# Side-chain swaps in a minibinder against a Pseudomonas target

A phenylalanine at the head of a glycine-rich loop marked this site on 3-isopropylmalate dehydratase from Pseudomonas. Alongside it lay a short helix and strands bearing both charged and hydrophobic side chains. All structures and binding effects described here were inferred by computation, not observed.

Target sequence, possibly a single domain: MRAFIVSLSLLALAGCSSFQAKEASAVPPDRLLGYQQEDNGSARLEVERDLGFLGGGCMVAFKIDRQLAARIAVGEIASFHLPPGQHIVGIGADEKGEGLCSKARLLRELNVDLVAGQTAQFRILSDAQTGFDIKPAEQK

Starting minibinder, 74 residues: QLPPPPGSGLEPPPEEEAEEILRYLMELIRQLPPELAEELLKYYEMAKRRPTWQMLASIEAVAKRLIRELRRQQ

Structure prediction before any mutation:
Amino acid sequence: MRAFIVSLSLLALAGCSSFQAKEASAVPPDRLLGYQQEDNGSARLEVERDLGFLGGGCMVAFKIDRQLAARIAVGEIASFHLPPGQHIVGIGADEKGEGLCSKARLLRELNVDLVAGQTAQFRILSDAQTGFDIKPAEQK
Amino acid sequence: QLPPPPGSGLEPPPEEEAEEILRYLMELIRQLPPELAEELLKYYEMAKRRPTWQMLASIEAVAKRLIRELRRQQ
Repeated sequence: MRAFIVSLSLLALAGCSSFQAKEASAVPPDRLLGYQQEDNGSARLEVERDLGFLGGGCMVAFKIDRQLAARIAVGEIASFHLPPGQHIVGIGADEKGEGLCSKARLLRELNVDLVAGQTAQFRILSDAQTGFDIKPAEQK
Repeated sequence: QLPPPPGSGLEPPPEEEAEEILRYLMELIRQLPPELAEELLKYYEMAKRRPTWQMLASIEAVAKRLIRELRRQQ
């Protein structure tokens, strides 16, 4: 009974747009696949993925300069070290994902200019009308 | 009606593949008790009208999670 109610509540949380977690969880080390060393560069990049139904059971591939940097689940956050200057950040389908997660036609990119000693923040979100995207977030 | 943004997950599979995927999703949904199946069928009906990779993947992920949860309780 209790687990059945919890399962129904998960379905009731489904919606058309994603939303930020109140406390994001760190992507575990086995899914952080690059740019984790301080000597990679003096700029920092941080990416946080929203919670939500659309795509929620799938990880999203986060790419830096079109190289896989992390596999990110809903409500997770990761940080990276990069050289300052021009980079491409993007999201793609989780090629190692189960079932349809690996087959989704997902490819969204943006060009970013990273500044030494600063952290650039990004948000992965999804919406029923516009799909998955990655956007700059407001810095704190 | 505007085309979906490229690479957003809103692109549809080819029609024949979408039909195959929908049959597969119904087989997963049939493994659920009626109360859970009824709720997931609402999303399935949306996918029948507009089969997008994002919606199809979402239905699959939820159905599989629920099946695993029910098996764990047995």

The binder met the target mainly through its N-terminal loop and third helix. Each variant carried one swap and was compared with the incumbent, the best design up to that point.

## Leucine in place of Trp53

With leucine in place of Trp53, the predicted interaction with the target was weakened. The tryptophan, in the binder's third helix, had rested against target Lys103, Ala104 and Arg105, which leucine only grazed. The smaller side chain probably gave up surface contact without offering any polar interaction in return. Tryptophan stayed.

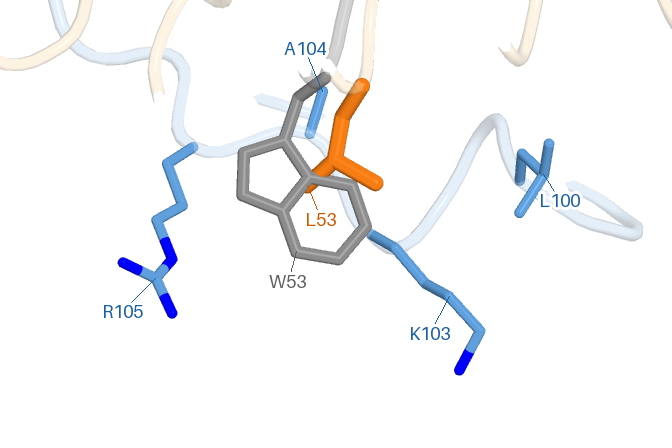
Leucine (orange, new) in place of Trp53 (gray, old), with target Leu100, Lys103, Ala104 and Arg105 in blue. The close-ups each come from a single predicted structure, whose polar contacts are dashed; only those that persist from model to model count as bonds in the text.

## Tyrosine in place of Arg68

Modelling tyrosine in place of Arg68 gave essentially unaltered binding. This third-helix arginine had only brushed target Glu98, and tyrosine found no lasting partner. Opposite charges so loosely associated apparently contributed little, and the swap was set aside.

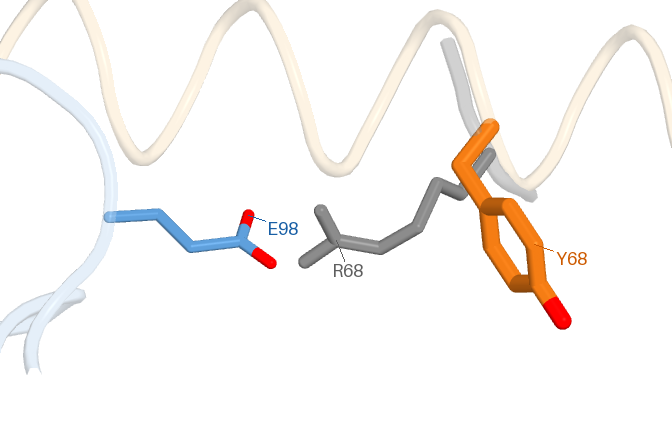
Tyrosine in place of Arg68, with target Glu98.

## Aspartate in place of Glu11

Aspartate in place of Glu11 probably made no real difference to predicted affinity. Both acids, in the binder's N-terminal loop, made only glancing contact with target Arg105. A hydrogen bond from the backbone of binder Pro6 to target Arg108 disappeared, as in both earlier variants, at no evident cost. Glutamate remained.

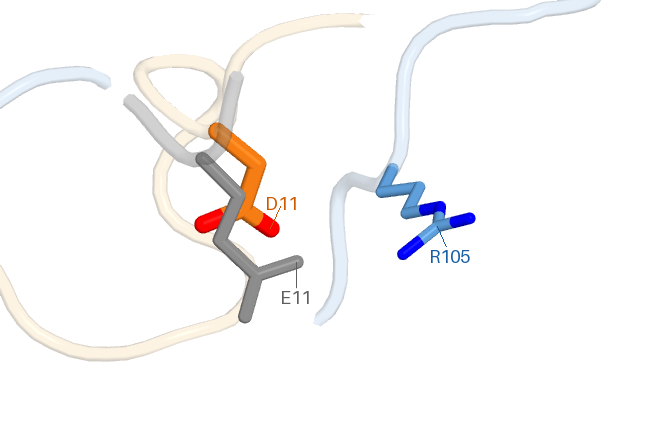
Aspartate in place of Glu11, with target Arg105.

## Tyrosine in place of Ser58

Against the incumbent, tyrosine in place of Ser58 was predicted to bind about equally well. From the third helix, serine had touched target Phe53 and hydrogen-bonded to the backbone of target Gly55. Tyrosine kept the first contact but lost the bond, while binder Val62 parted from Phe53. The larger ring may have offset these losses, but it was not adopted.

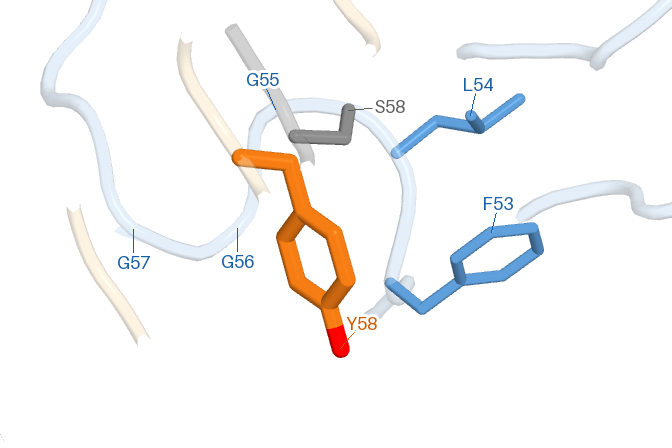
Tyrosine in place of Ser58, with the target loop from Phe53 to Gly57.

## Arginine in place of Ser8

Arginine in place of Ser8 enhanced the predicted affinity. Serine, in the N-terminal loop, had made only a main-chain hydrogen bond with target Phe132. Arginine preserved it and extended its side chain against target Arg108, Gly131 and Phe132, adding a hydrogen bond to the backbone of Thr130 and a salt bridge with Asp133. These gains apparently outweighed the nearby like charge of Arg108. The variant became the incumbent.

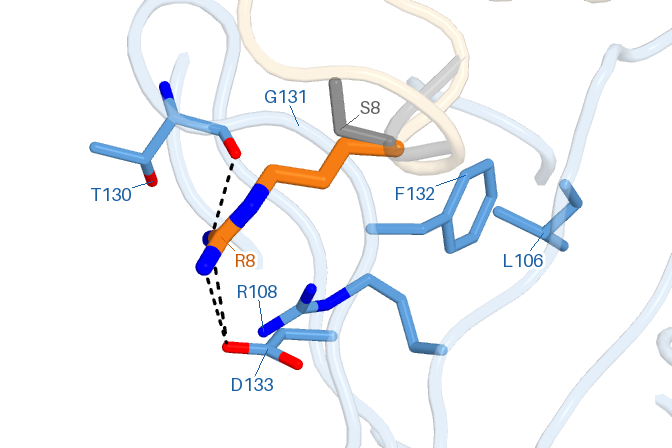
Arginine in place of Ser8, with target Leu106, Arg108 and Thr130 to Asp133.

## Valine in place of Gln73

Valine in place of Gln73 was, by prediction, of little consequence for binding. Near the end of the third helix, glutamine had only skimmed target Arg2, and valine made no persistent contact. With so little at stake, the incumbent stood.

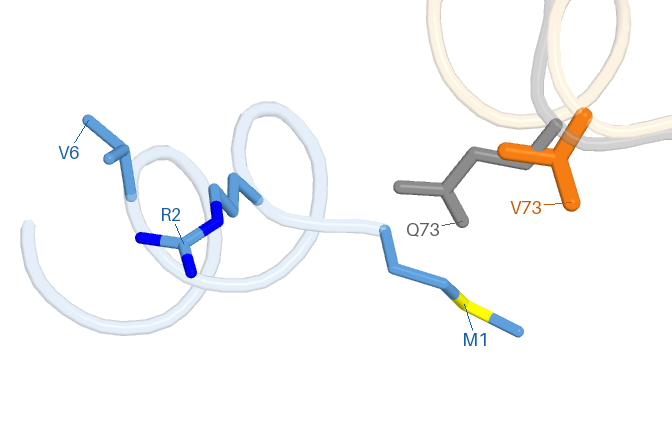
Valine in place of Gln73, with target Met1, Arg2 and Val6.

## Histidine in place of Ser58

In the variant with histidine in place of Ser58, the modelled interaction was strengthened. Histidine lay against target Gly52, Phe53, Gly56 and Gly57, and exchanged serine's bond to Gly55 for hydrogen bonds to the backbones of Phe53 and Gly56.

Glycines leave their backbone accessible, so a compact ring with polar nitrogens plausibly suited this loop better than tyrosine, which had made no such bonds. The binder also shifted, bringing its Tyr43 and Met46 against target Cys16 and drawing its Gln54 and Met55 away from target Leu54, so the gain may not have been purely local. Histidine joined Arg8 in the incumbent.

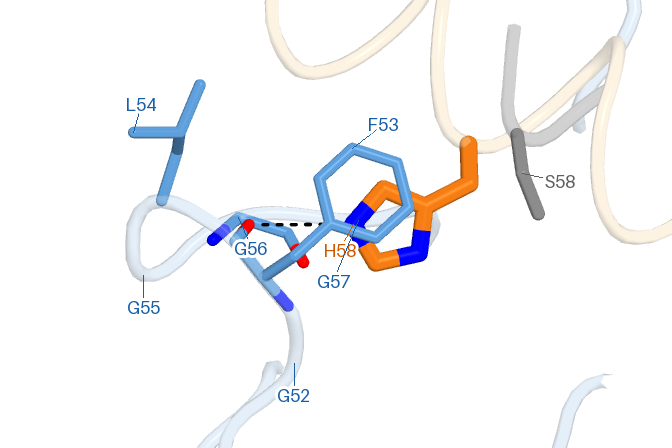
Histidine in place of Ser58, with the target loop from Gly52 to Gly57.

## Leucine in place of Arg8

Computation indicated severely impaired binding for leucine in place of Arg8. Leucine retained the main-chain bond with target Phe132 and the contact with Arg108. It lost the salt bridge to Asp133, the hydrogen bond to Thr130 and the packing against Gly131 and Phe132. Relieving the like-charge encounter was evidently poor compensation. Together with the serine comparison, this suggested that the position rewarded reach and a positive, hydrogen-bonding tip. Arginine was kept.

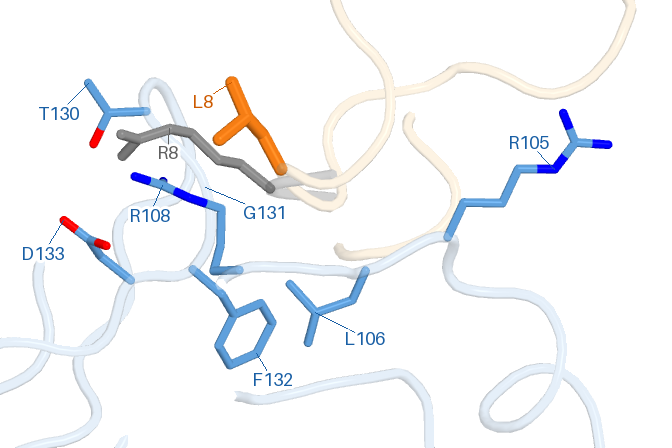
Leucine in place of Arg8, with target Arg105, Leu106, Arg108 and Thr130 to Asp133.

## Phenylalanine in place of Leu10

The likely effect of phenylalanine in place of Leu10 was a large loss in predicted affinity. This loop leucine had nestled against target Gln129, Thr130 and Gly131. Phenylalanine reached Ala128 but left Thr130, and the binder moved, separating its Tyr43 and Met46 from target Cys16. The rigid ring may have fitted the turn less well than a branched aliphatic chain. Leucine was retained.

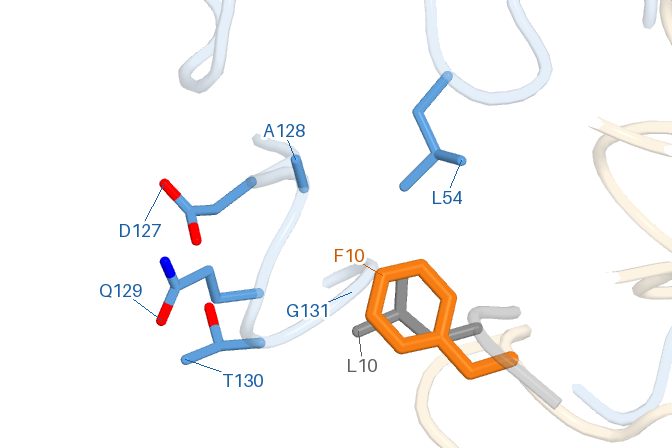
Phenylalanine in place of Leu10, with target Leu54 and Asp127 to Gly131.

## Histidine in place of Tyr43

Histidine in place of Tyr43 was roughly equivalent to the incumbent in computed binding. Tyrosine, in the second helix, had touched target Cys16 and Phe53, whereas histidine held only Phe53. Binder Met46 also moved from Cys16 to Phe53. The Cys16 contacts therefore seemed dispensable, and their loss was unlikely to explain the phenylalanine result alone. Tyrosine stayed.

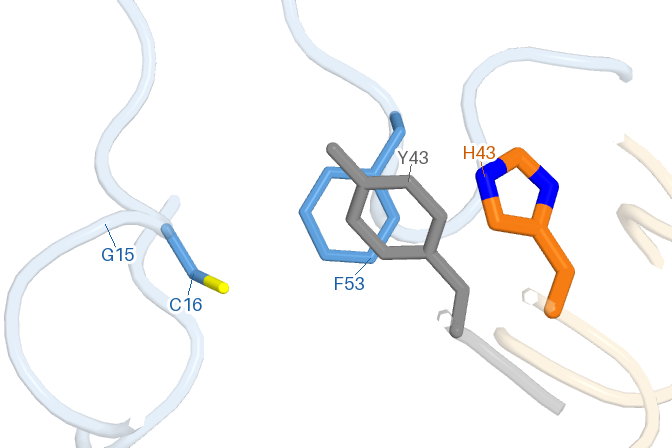
Histidine in place of Tyr43, with target Gly15, Cys16 and Phe53.

## Alanine in place of Glu39

Alanine in place of Glu39 reduced the predicted affinity. In the incumbent, this second-helix glutamate had leaned on target Leu54, which alanine did not reach. Binder Met55 and His58 picked up contacts with Leu54, although Met55 left target Phe53. Glutamate had formed no salt bridge, so its length may have mattered more than its charge. The swap was discarded.

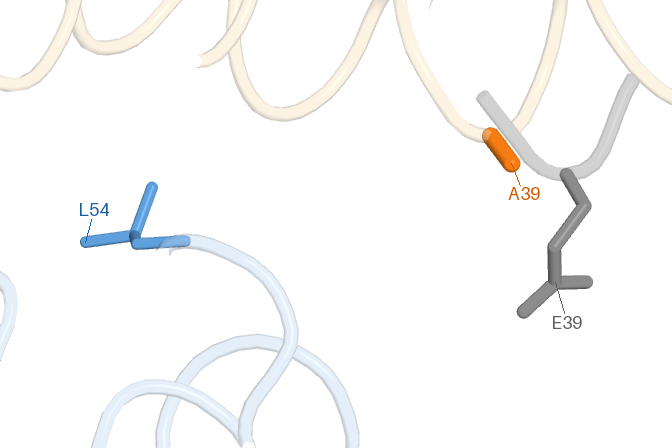
Alanine in place of Glu39, with target Leu54.

## Isoleucine in place of Arg50

Isoleucine in place of Arg50 amounted to a predicted loss for binding. From the loop before the third helix, arginine had hydrogen-bonded to the backbone of target Ala128. Isoleucine, whose side chain cannot donate such a bond, had no stable contact. The binder shifted, and its Leu10 lost touch with target Gln129. The arginine had probably helped to tether this edge of the interface, and it remained.

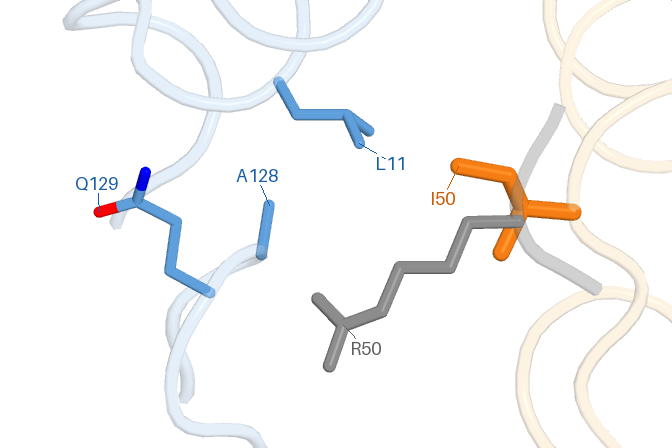
Isoleucine in place of Arg50, with target Leu11, Ala128 and Gln129.

## Lysine in place of Ala61

With lysine in place of Ala61, the predicted interaction was greatly weakened. Alanine had sat on the third helix against target Gly57 and Cys58. Lysine touched Gly57 and Cys101 instead, gained no salt bridge, and was accompanied by a repositioning of the binder. A long, charged side chain probably could not be accommodated where a methyl group had allowed close approach. Alanine was kept.

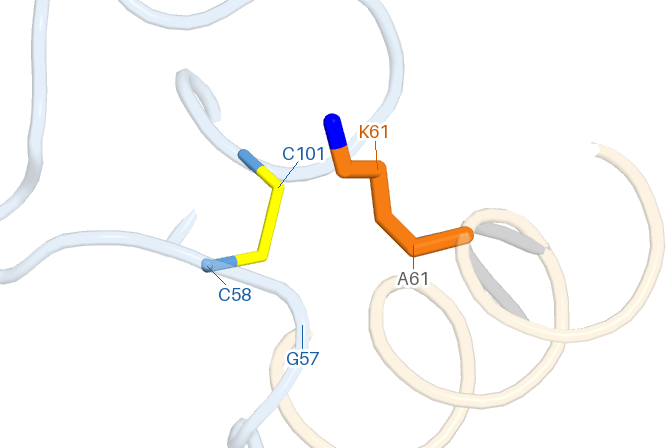
Lysine in place of Ala61, with the old binder superimposed on the new pose and target Gly57, Cys58 and Cys101 shown.

## Aspartate in place of Trp53

Modelling aspartate in place of Trp53 gave improved binding. In the incumbent, tryptophan had lain against target Lys103 and Arg105. Aspartate touched Ala104, hydrogen-bonded to the backbone of Arg105 and formed a salt bridge with its side chain. The backbones of binder Glu11 and Pro12 also gained hydrogen bonds to Arg105.

Leucine and aspartate are both smaller than tryptophan, yet they had opposite predicted effects, albeit in different incumbents. Complementary charge and hydrogen bonding were thus a likelier explanation than reduced bulk alone. This variant became the incumbent.

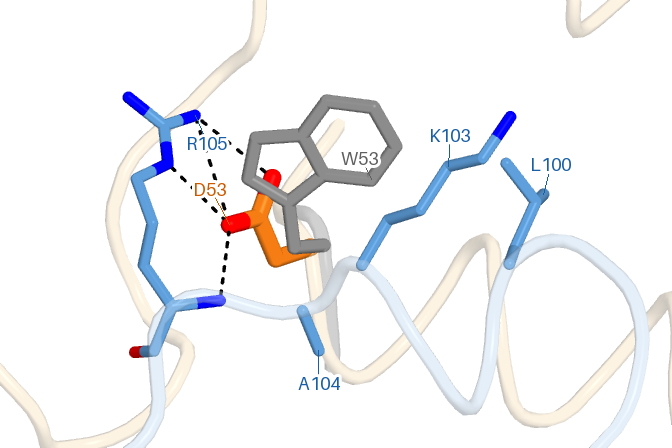
Aspartate in place of Trp53, with target Leu100, Lys103, Ala104 and Arg105.

## Leucine in place of Pro6

Leucine in place of Pro6 probably left the computed affinity much as it was. By now this loop proline had no consistent target contact, and leucine merely grazed target Arg108. So faint a contact presumably added little, and proline stayed.

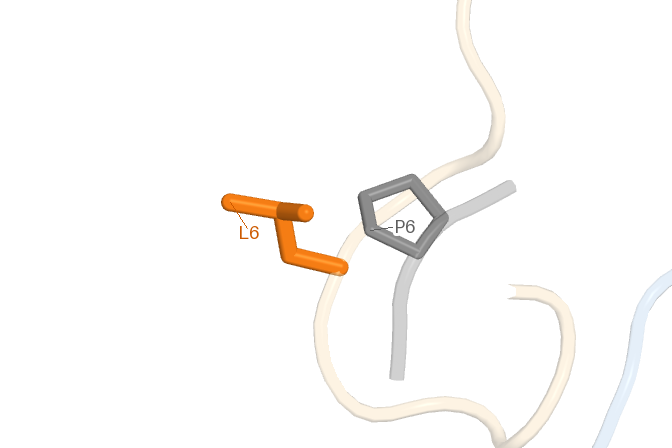
Leucine in place of Pro6, with no target residue near enough to show.

## Arginine in place of Glu19

Relative to the incumbent, arginine in place of Glu19 was predicted to be about equivalent. Neither side chain engaged the target from this first-helix position, which probably explained why reversing the charge mattered so little. Glutamate remained.

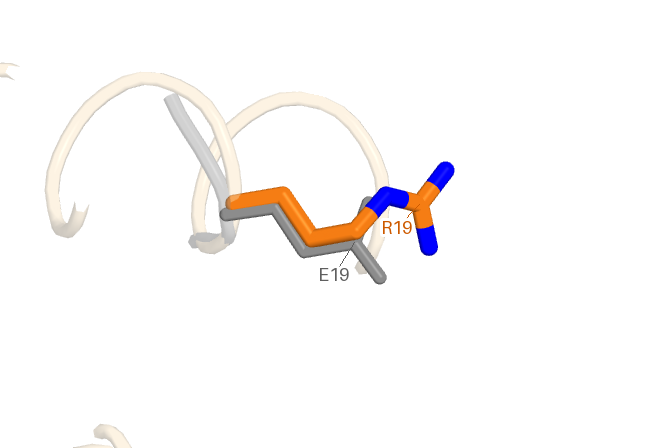
Arginine in place of Glu19, with no target residue near enough to show.

## The final design and the target's preferences

The best design carried arginine in place of Ser8, histidine in place of Ser58 and aspartate in place of Trp53. It was predicted to bind far better than the starting design, with a confidently modelled interface.

Final sequence: QLPPPPGRGLEPPPEEEAEEILRYLMELIRQLPPELAEELLKYYEMAKRRPTDQMLAHIEAVAKRLIRELRRQQ

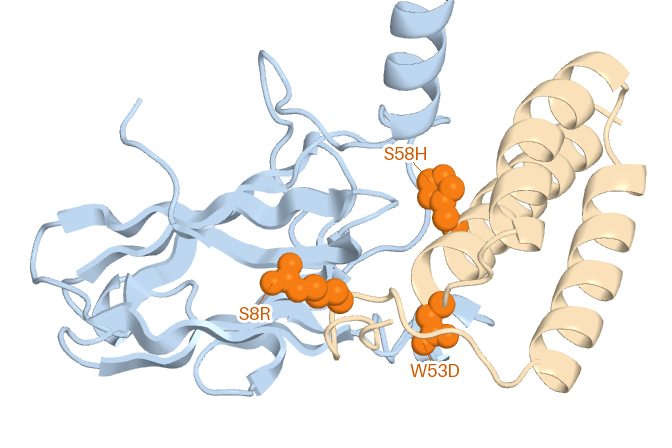
The final complex, with the target in pale blue, the binder in pale orange and the side chains that differ from the start as orange spheres.

The predictions favored a binder loop whose Gly7, Arg8 and Gly9 paired through their backbones with target Leu107, Phe132 and Arg105, respectively. They favored a long, positive side chain at binder position 8 for target Asp133, a small acid at 53 for target Arg105, and a compact, hydrogen-bonding ring at 58 for the glycine-rich loop. Leucine at binder position 10, a hydrogen-bond donor at 50 and a small residue at 61 appeared worth preserving. Binder Ile21, Ala57 and Glu60 lay against target Leu100 in both the starting and final designs, although they were never varied.

The predictions disfavored leucine at binder positions 8 and 53, phenylalanine at 10, truncation to alanine at 39, isoleucine at 50 and lysine at 61. The swaps at 6, 11, 19, 43, 68 and 73 changed little. Overall, the modelled target rewarded side chains that paired with its charges and exposed backbone without crowding the closely fitted parts of the interface.